Fitting a nanobody to the surface loops of acylphosphatase-1

A leucine sits in a loop of Drosophila acylphosphatase-1, between a proline and a pair of serines. Together with a neighbouring loop and an arginine on a nearby strand, it formed the target site for a nanobody of 118 residues. The structures and binding effects described here are model predictions, and experiments might disagree.

The target sequence: MATHNVHSCEFEVFGRVQGVNFRRHALRKAKTLGLRGWCMNSSRGTVKGYIEGRPAEMDVMKEWLRTTGSPLSSIEKVEFSSQRERDRYGYANFHIKPDPHENRPVHEGLGSSSSHHDSN

The starting nanobody: QVKLEESGGGLVQAGGSLRLSCAASGRTSSIYATGWFRQTPGKERELVAAIRRRTGSTHYADSVKGRFTISRDNAKSTVYLQMNSLKPEDTAVYYCAAASYTRQGPYWGPGTQVTVSS

Numbering runs sequentially along each chain, with no antibody scheme. At the start, that leucine, L72, lay against the nanobody's Y32 in CDR1, F37 in the framework and A99 in CDR3. The target's P71 rested against the nanobody's L47 and H59, while R52 in CDR2 hydrogen-bonded to the target backbone at P71 and S73. The nanobody's Y101 used its backbone to bond to the target's R16, and its E44 formed a salt bridge with the target's R24. Every substitution below was in the nanobody, and each candidate was compared with the working design, the best one up to that point.

The predicted effect of A97V was stronger binding. This position at the base of CDR3 only grazed the target's L72, before and after. Valine may have filled the space a little better, but the contacts did not explain the gain. This candidate became the working design.

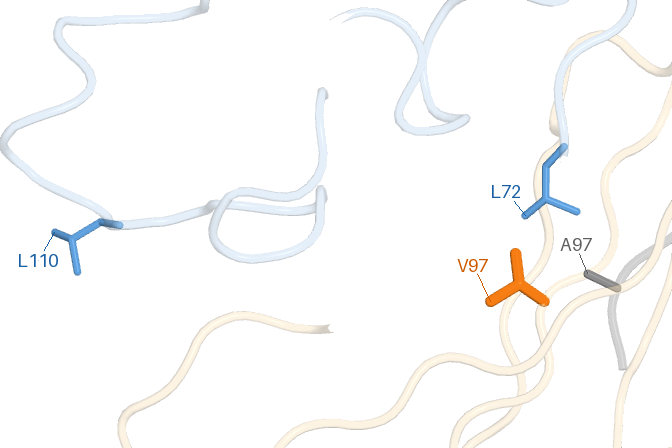
A97V near the target's L72 and L110, with the old side chain gray, the new one orange and target residues blue. Dashes in these pictures mark polar contacts in a single prediction; the description keeps to bonds found in a majority of the models.

Variant T55S+R103K+P106L behaved in the model as a greatly improved binder. In CDR3, P106 had only brushed the target's G19, whereas leucine nestled against V20 and L72, a natural match for those hydrophobic side chains. The nanobody's unchanged Q104 also gained contact with the target's R16 and hydrogen bonds to the backbone of G15 and V17. Position 55 in CDR2 stayed clear of the target, and position 103 still just skimmed R16. The leucine was the most plausible cause, though it was not tested alone. All three substitutions were carried forward.

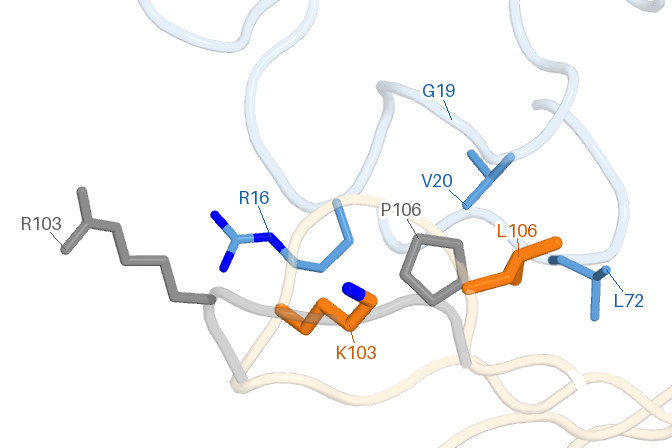
P106L and R103K with the target's R16, G19, V20 and L72.

Due to S29F+R52K+Q104N, the predicted interaction was undermined. Position 29 in CDR1 made no lasting contact either way. Lysine at 52 kept the hydrogen bonds to the target backbone at P71 and S73 but lost the one arginine now made to S70. Q104 had bonded to the backbone of the target's G15, V17, Q18 and G45, while the shorter asparagine bonded only to R16. Either loss could have mattered, and the working design stayed.

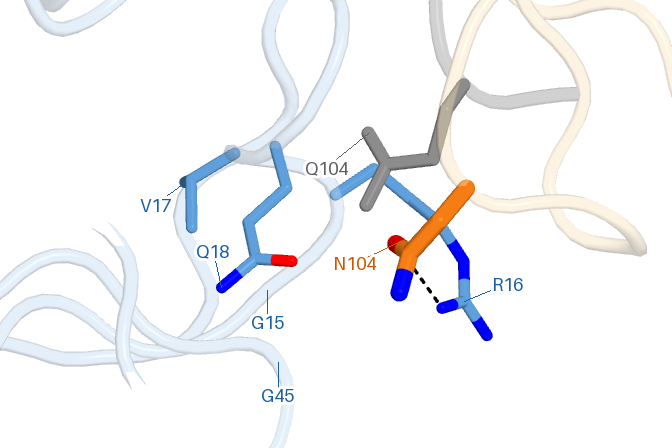
Q104N with the target's G15, R16, V17, Q18 and G45.

For Y32R+T34S+V97L, the expected effect was much weaker binding, and the model could not place the nanobody reliably. Y32 had spread its ring across the target's R16, L72, S73 and S74 and hydrogen-bonded to the backbone of L72. An arginine there would put one positive charge beside another, a possible cause, though the changes at 34 and 97, both on the fringe of L72, could not be excluded.

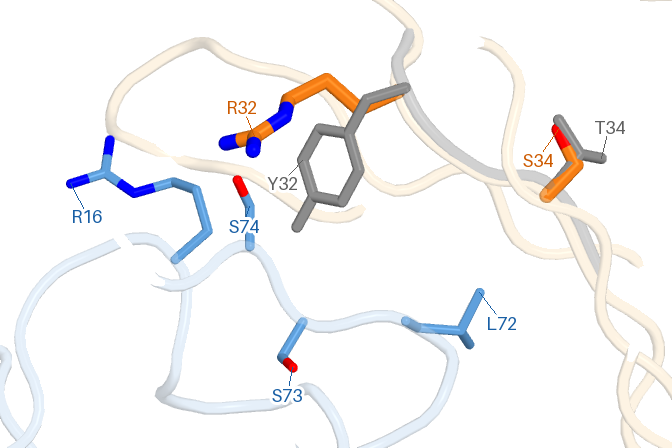
Y32R and T34S laid onto the working design's pose, with the target's R16, L72, S73 and S74.

Variant V97A was predicted to bind about as well as the working design. Going back to alanine removed only a faint touch on the target's L72, so whatever valine had offered earlier seemed dispensable with the newer CDR3. The working design kept V97.

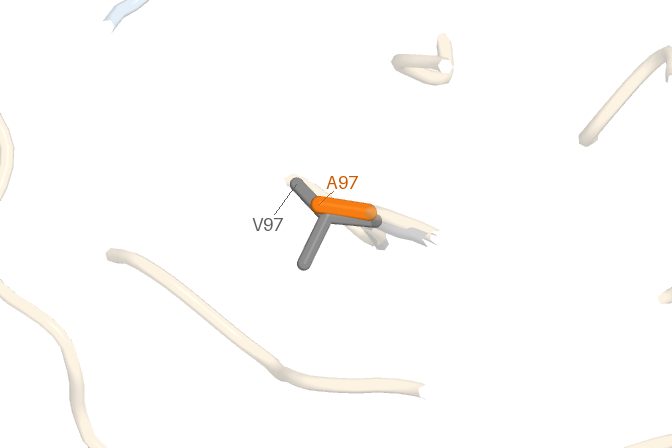
V97A with the old binder laid onto the new pose, and no target residue near enough to draw.

With A33Y+Y101K+G105R, the modelled interaction was severely undermined, and no dependable binding arrangement emerged. A33 in CDR1 had sat at the edge of the target's P71 and L72. In CDR3, Y101 had bonded through its backbone to the target's R16, and G105 to the backbone of Q18. Crowding at the two small positions, or added positive charge near R16, may have been responsible.

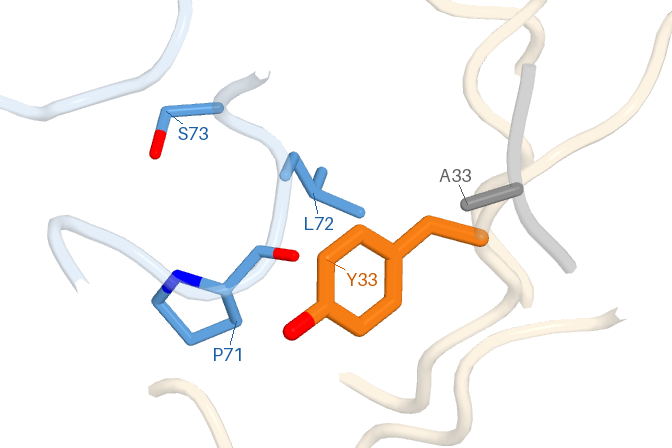
A33Y with the target's P71, L72 and S73.

The computed effect of Y32W+R52D+Y101R was far weaker binding, again without a trustworthy placement. Tryptophan lacked the hydroxyl of Y32, and arginine at 101 brought positive charge toward the target's R16. Aspartate at 52 was short and negative, poorly suited to replacing an arginine that donated hydrogen bonds to the target backbone from S70 to S73. Their separate effects remained unknown.

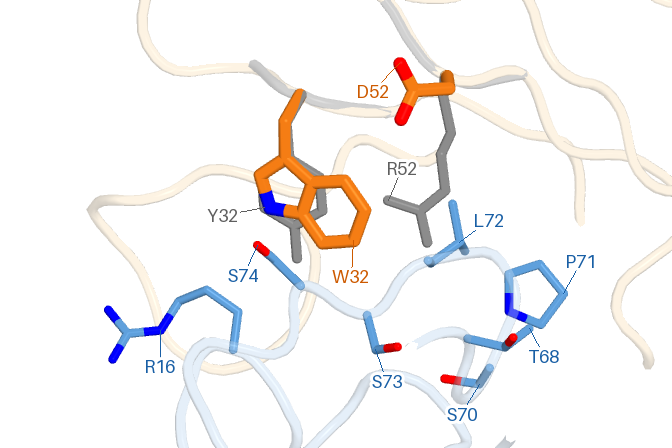
Y32W and R52D laid onto the working design's pose, with the target's R16, T68 and S70 through S74.

Variant A50W+Y101T+L106I came out in the model as a badly compromised binder whose position on the target was uncertain. A50 in CDR2 had lain directly against the target's L72, probably leaving little room for tryptophan. The candidate also altered L106, which met V20 and L72, and Y101 beside R16, so no single cause could be picked out.

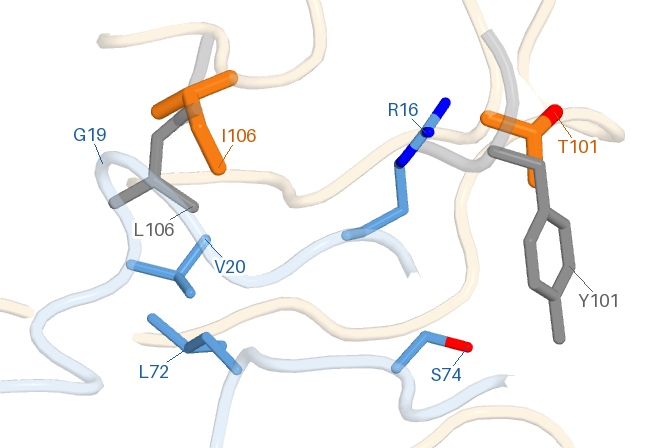
L106I and Y101T laid onto the working design's pose, with the target's R16, G19, V20, L72 and S74.

R54K left the predicted interaction essentially undisturbed. Neither side chain at this CDR2 position held a contact with the target, and the swap preserved the charge. The working design retained R54.

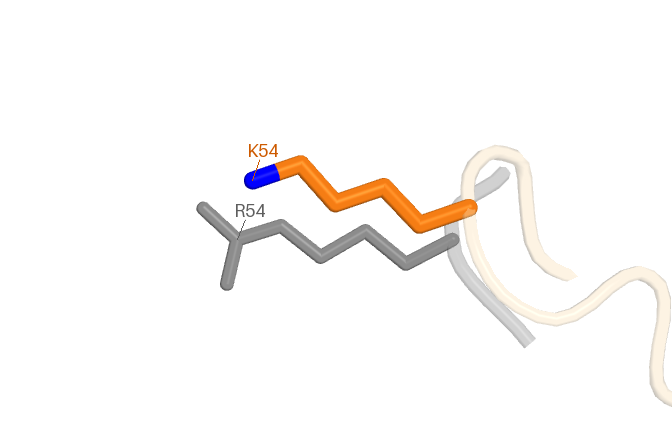
R54K with the old binder laid onto the new pose, and no target residue within drawing range.

The expected effect of Q104N alone was much weaker binding. Asparagine has the same amide as glutamine on a chain one carbon shorter, and here it lost steady contact altogether, including the bonds to the target's G15, V17, Q18 and G45. The nanobody's G105 also let go of Q18, and A50 and L106 came away from L72, although T102 gained a backbone bond to R16. Glutamine's reach apparently helped seat the whole loop. The contacts did not reveal why the earlier combination containing Q104N had suffered less.

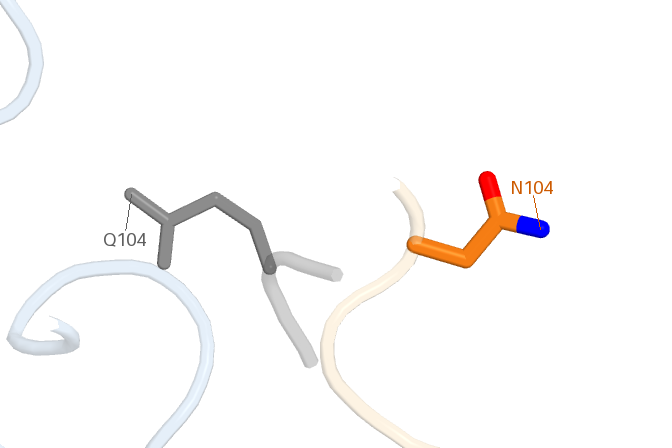
Q104N with the old binder laid onto the new pose, and no target residue close enough to show.

Variant A50Y behaved computationally as a compromised binder. Where alanine had met only the target's L72, tyrosine lay against both P71 and L72 and hydrogen-bonded to the P71 backbone. However, the nanobody's Y32 lost L72 and its H59 lost P71. The large ring seemed to win its contacts by displacing those of its neighbours, and A50 was kept.

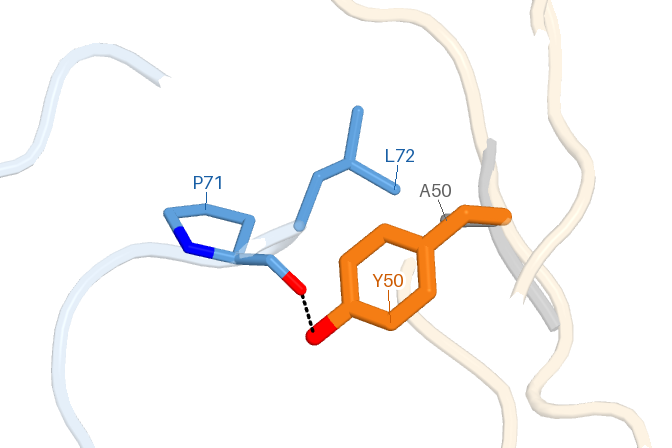
A50Y with the target's P71 and L72, the old binder laid onto the new pose.

Due to L106I alone, the predicted interaction was sharply undermined. Isoleucine still touched the target's V20 but no longer reached L72, and the nanobody shifted on the target. Its Q104 lost R16 and the backbone bonds to G15 and V17, while T102 picked up a backbone bond to R16. Since the two side chains are equal in size and similarly hydrophobic, shape was the probable cause: isoleucine branches nearer the backbone.

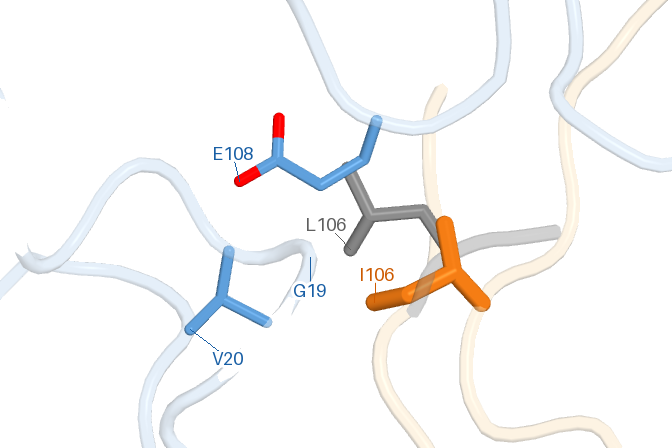
L106I with the target's G19, V20 and E108, the old binder laid onto the new pose.

The predicted effect of Y32F+A99N+G105E was far weaker binding. Phenylalanine at 32 kept the target's R16 and S74 but lost S73 and L72, hydrogen bond included. Asparagine at 99, where alanine had hardly met L72, bonded to R16 and the L72 backbone. Glutamate at 105 gave up the Q18 bond and only skimmed R16, despite their opposite charges. Other contacts formed, but Q104 released the target's G15, V17 and Q18, and the new bonds apparently did not compensate.

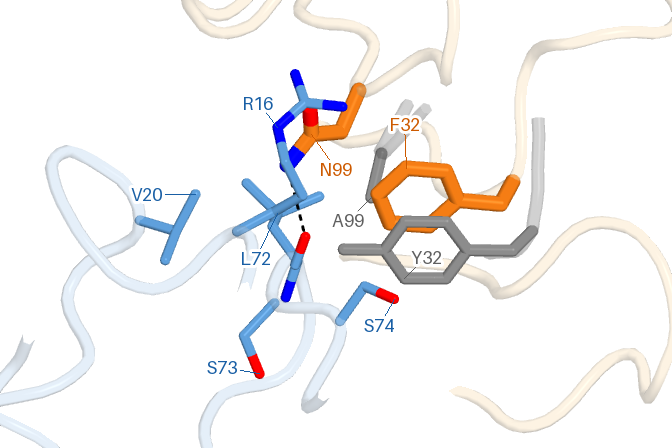
Y32F and A99N with the target's R16, V20, L72, S73 and S74.

Variant A99P+Y101S+L106Y was modelled as a poorer binder. Proline at 99 made firmer contact with the target's L72, and tyrosine at 106 kept V20 and L72 while adding a hydrogen bond to N21. Serine at 101 lost the backbone bond to R16, which the nanobody's S100 and K103 now engaged. Q104 lost its hold on the target's G15, R16 and V17, suggesting a rearranged CDR3 that cost more than it gained.

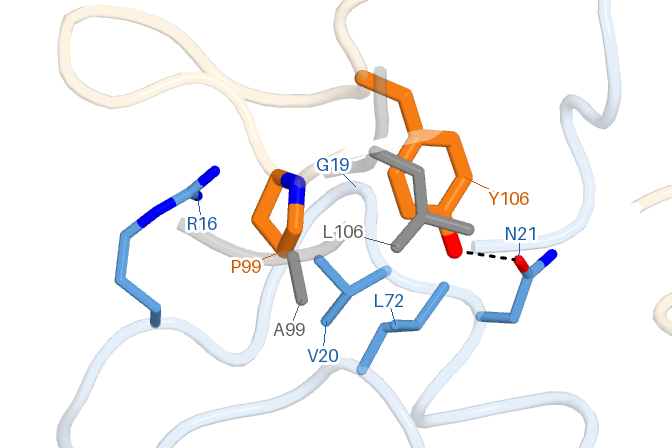
L106Y and A99P with the target's R16, G19, V20, N21 and L72.

With Y32N+T34D+Y101H, the computed interaction was heavily undermined. Asparagine at 32 traded the ring's broad contact across the target's R16 and L72 through S74 for hydrogen bonding to R16 alone. Histidine at 101 lost the backbone bond to R16, and Q104 no longer leaned on that arginine. Aspartate at 34 stayed marginal but put a charge near the hydrophobic L72. The missing ring was a plausible contributor.

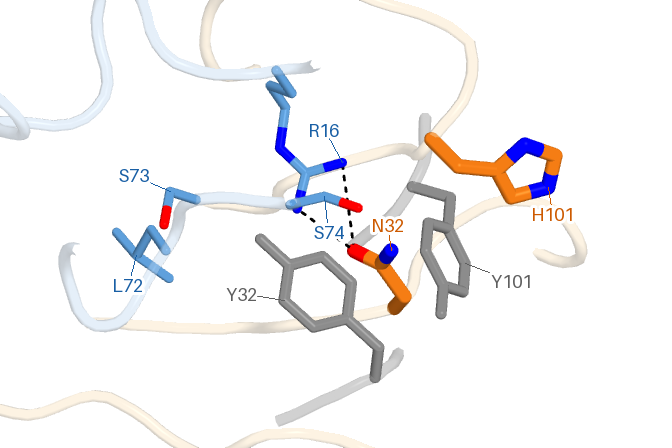
Y32N and Y101H with the target's R16, L72, S73 and S74.

The expected effect of A99V+Y101W+Q104N was much weaker binding. Valine at 99 gained contact with the target's R16, V20 and L72, but W101 and N104 only brushed R16, and their former hydrogen bonds were gone. The nanobody shifted, with G105 losing the target's Q18 and L106 moving from V20 and L72 to G19. Q104N had caused a similar predicted drop alone, so this said little about the other two substitutions.

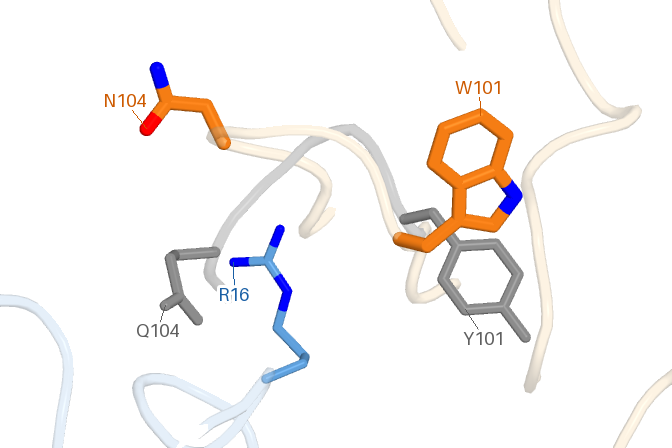
Q104N and Y101W with the target's R16, the old binder laid onto the new pose.

Variant T34Q+Y101H+G105R behaved in the model as a severely compromised binder. Position 34 remained at the margin of the target's L72, and this time H101 preserved the backbone bond to R16. Arginine at 105 lost the bond to Q18, and neighbouring Q104 lost G15, R16 and V17, although A33 moved against L72. As with glutamate at 105, this suggested that the loop depended on glycine's small size or flexibility.

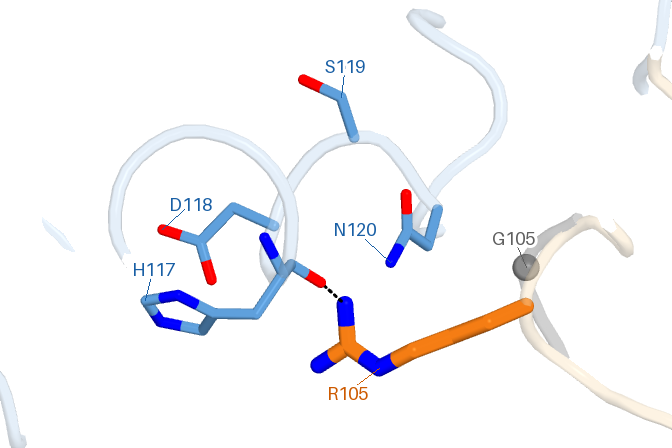
G105R with the target's H117 through N120, the old binder laid onto the new pose.

Due to T34M+K103Q+L106Y, the predicted interaction was weakened. Methionine at 34 and glutamine at 103 touched the target's L72 and R16, respectively, as lightly as their predecessors had. Tyrosine at 106 again met V20 and L72 and bonded to N21, and Q104 gained contact with the target's Q18. These contacts offered no clear reason for the decline.

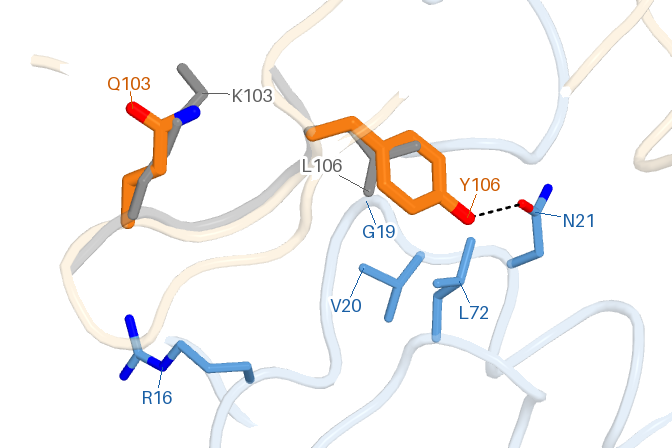
L106Y and K103Q with the target's R16, G19, V20, N21 and L72, the old binder laid onto the new pose.

The best design overall was therefore the second candidate, carrying T55S+A97V+R103K+P106L. It was predicted to bind far better than the starting nanobody, with moderate confidence in the modelled interface.

Its sequence: QVKLEESGGGLVQAGGSLRLSCAASGRTSSIYATGWFRQTPGKERELVAAIRRRSGSTHYADSVKGRFTISRDNAKSTVYLQMNSLKPEDTAVYYCVAASYTKQGLYWGPGTQVTVSS

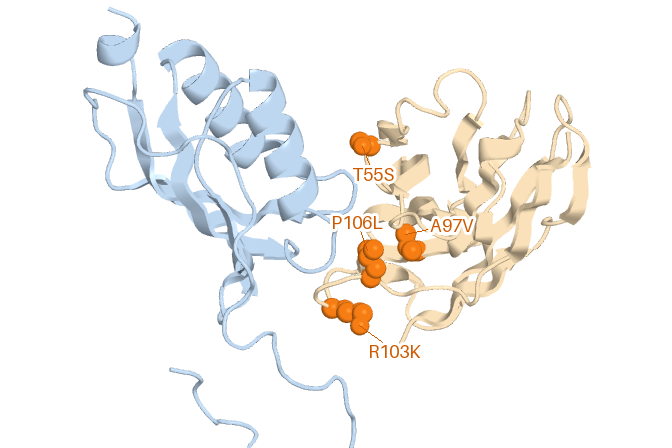
The whole final complex, with the target pale blue, the nanobody pale orange and side chains that differ from the start as orange spheres.

The predictions favored a binder that surrounded the target's L72 and gripped the backbone from G15 to Q18. Around L72, that meant a leucine at binder position 106 that also reached the target's V20, a small alanine at 50, and the rings of F37 and Y32. For the backbone, it meant a glutamine at 104 followed by glycine. The binder's R52, L47 and H59 held the stretch around the target's P71, while Y101 engaged R16 and E44 paired with R24. Support for Y32, R52, Y101 and G105 came only from combined substitutions, and F37, E44, L47 and H59 were never varied.

The clearest things to avoid, by these predictions, were shortening Q104, swapping L106 for isoleucine and placing a bulky ring at 50. Lysine at 54 and alanine at 97 were tolerated. New contacts repeatedly failed to pay for displaced ones, so the model favored side chains whose length and shape left the rest of the interface in place.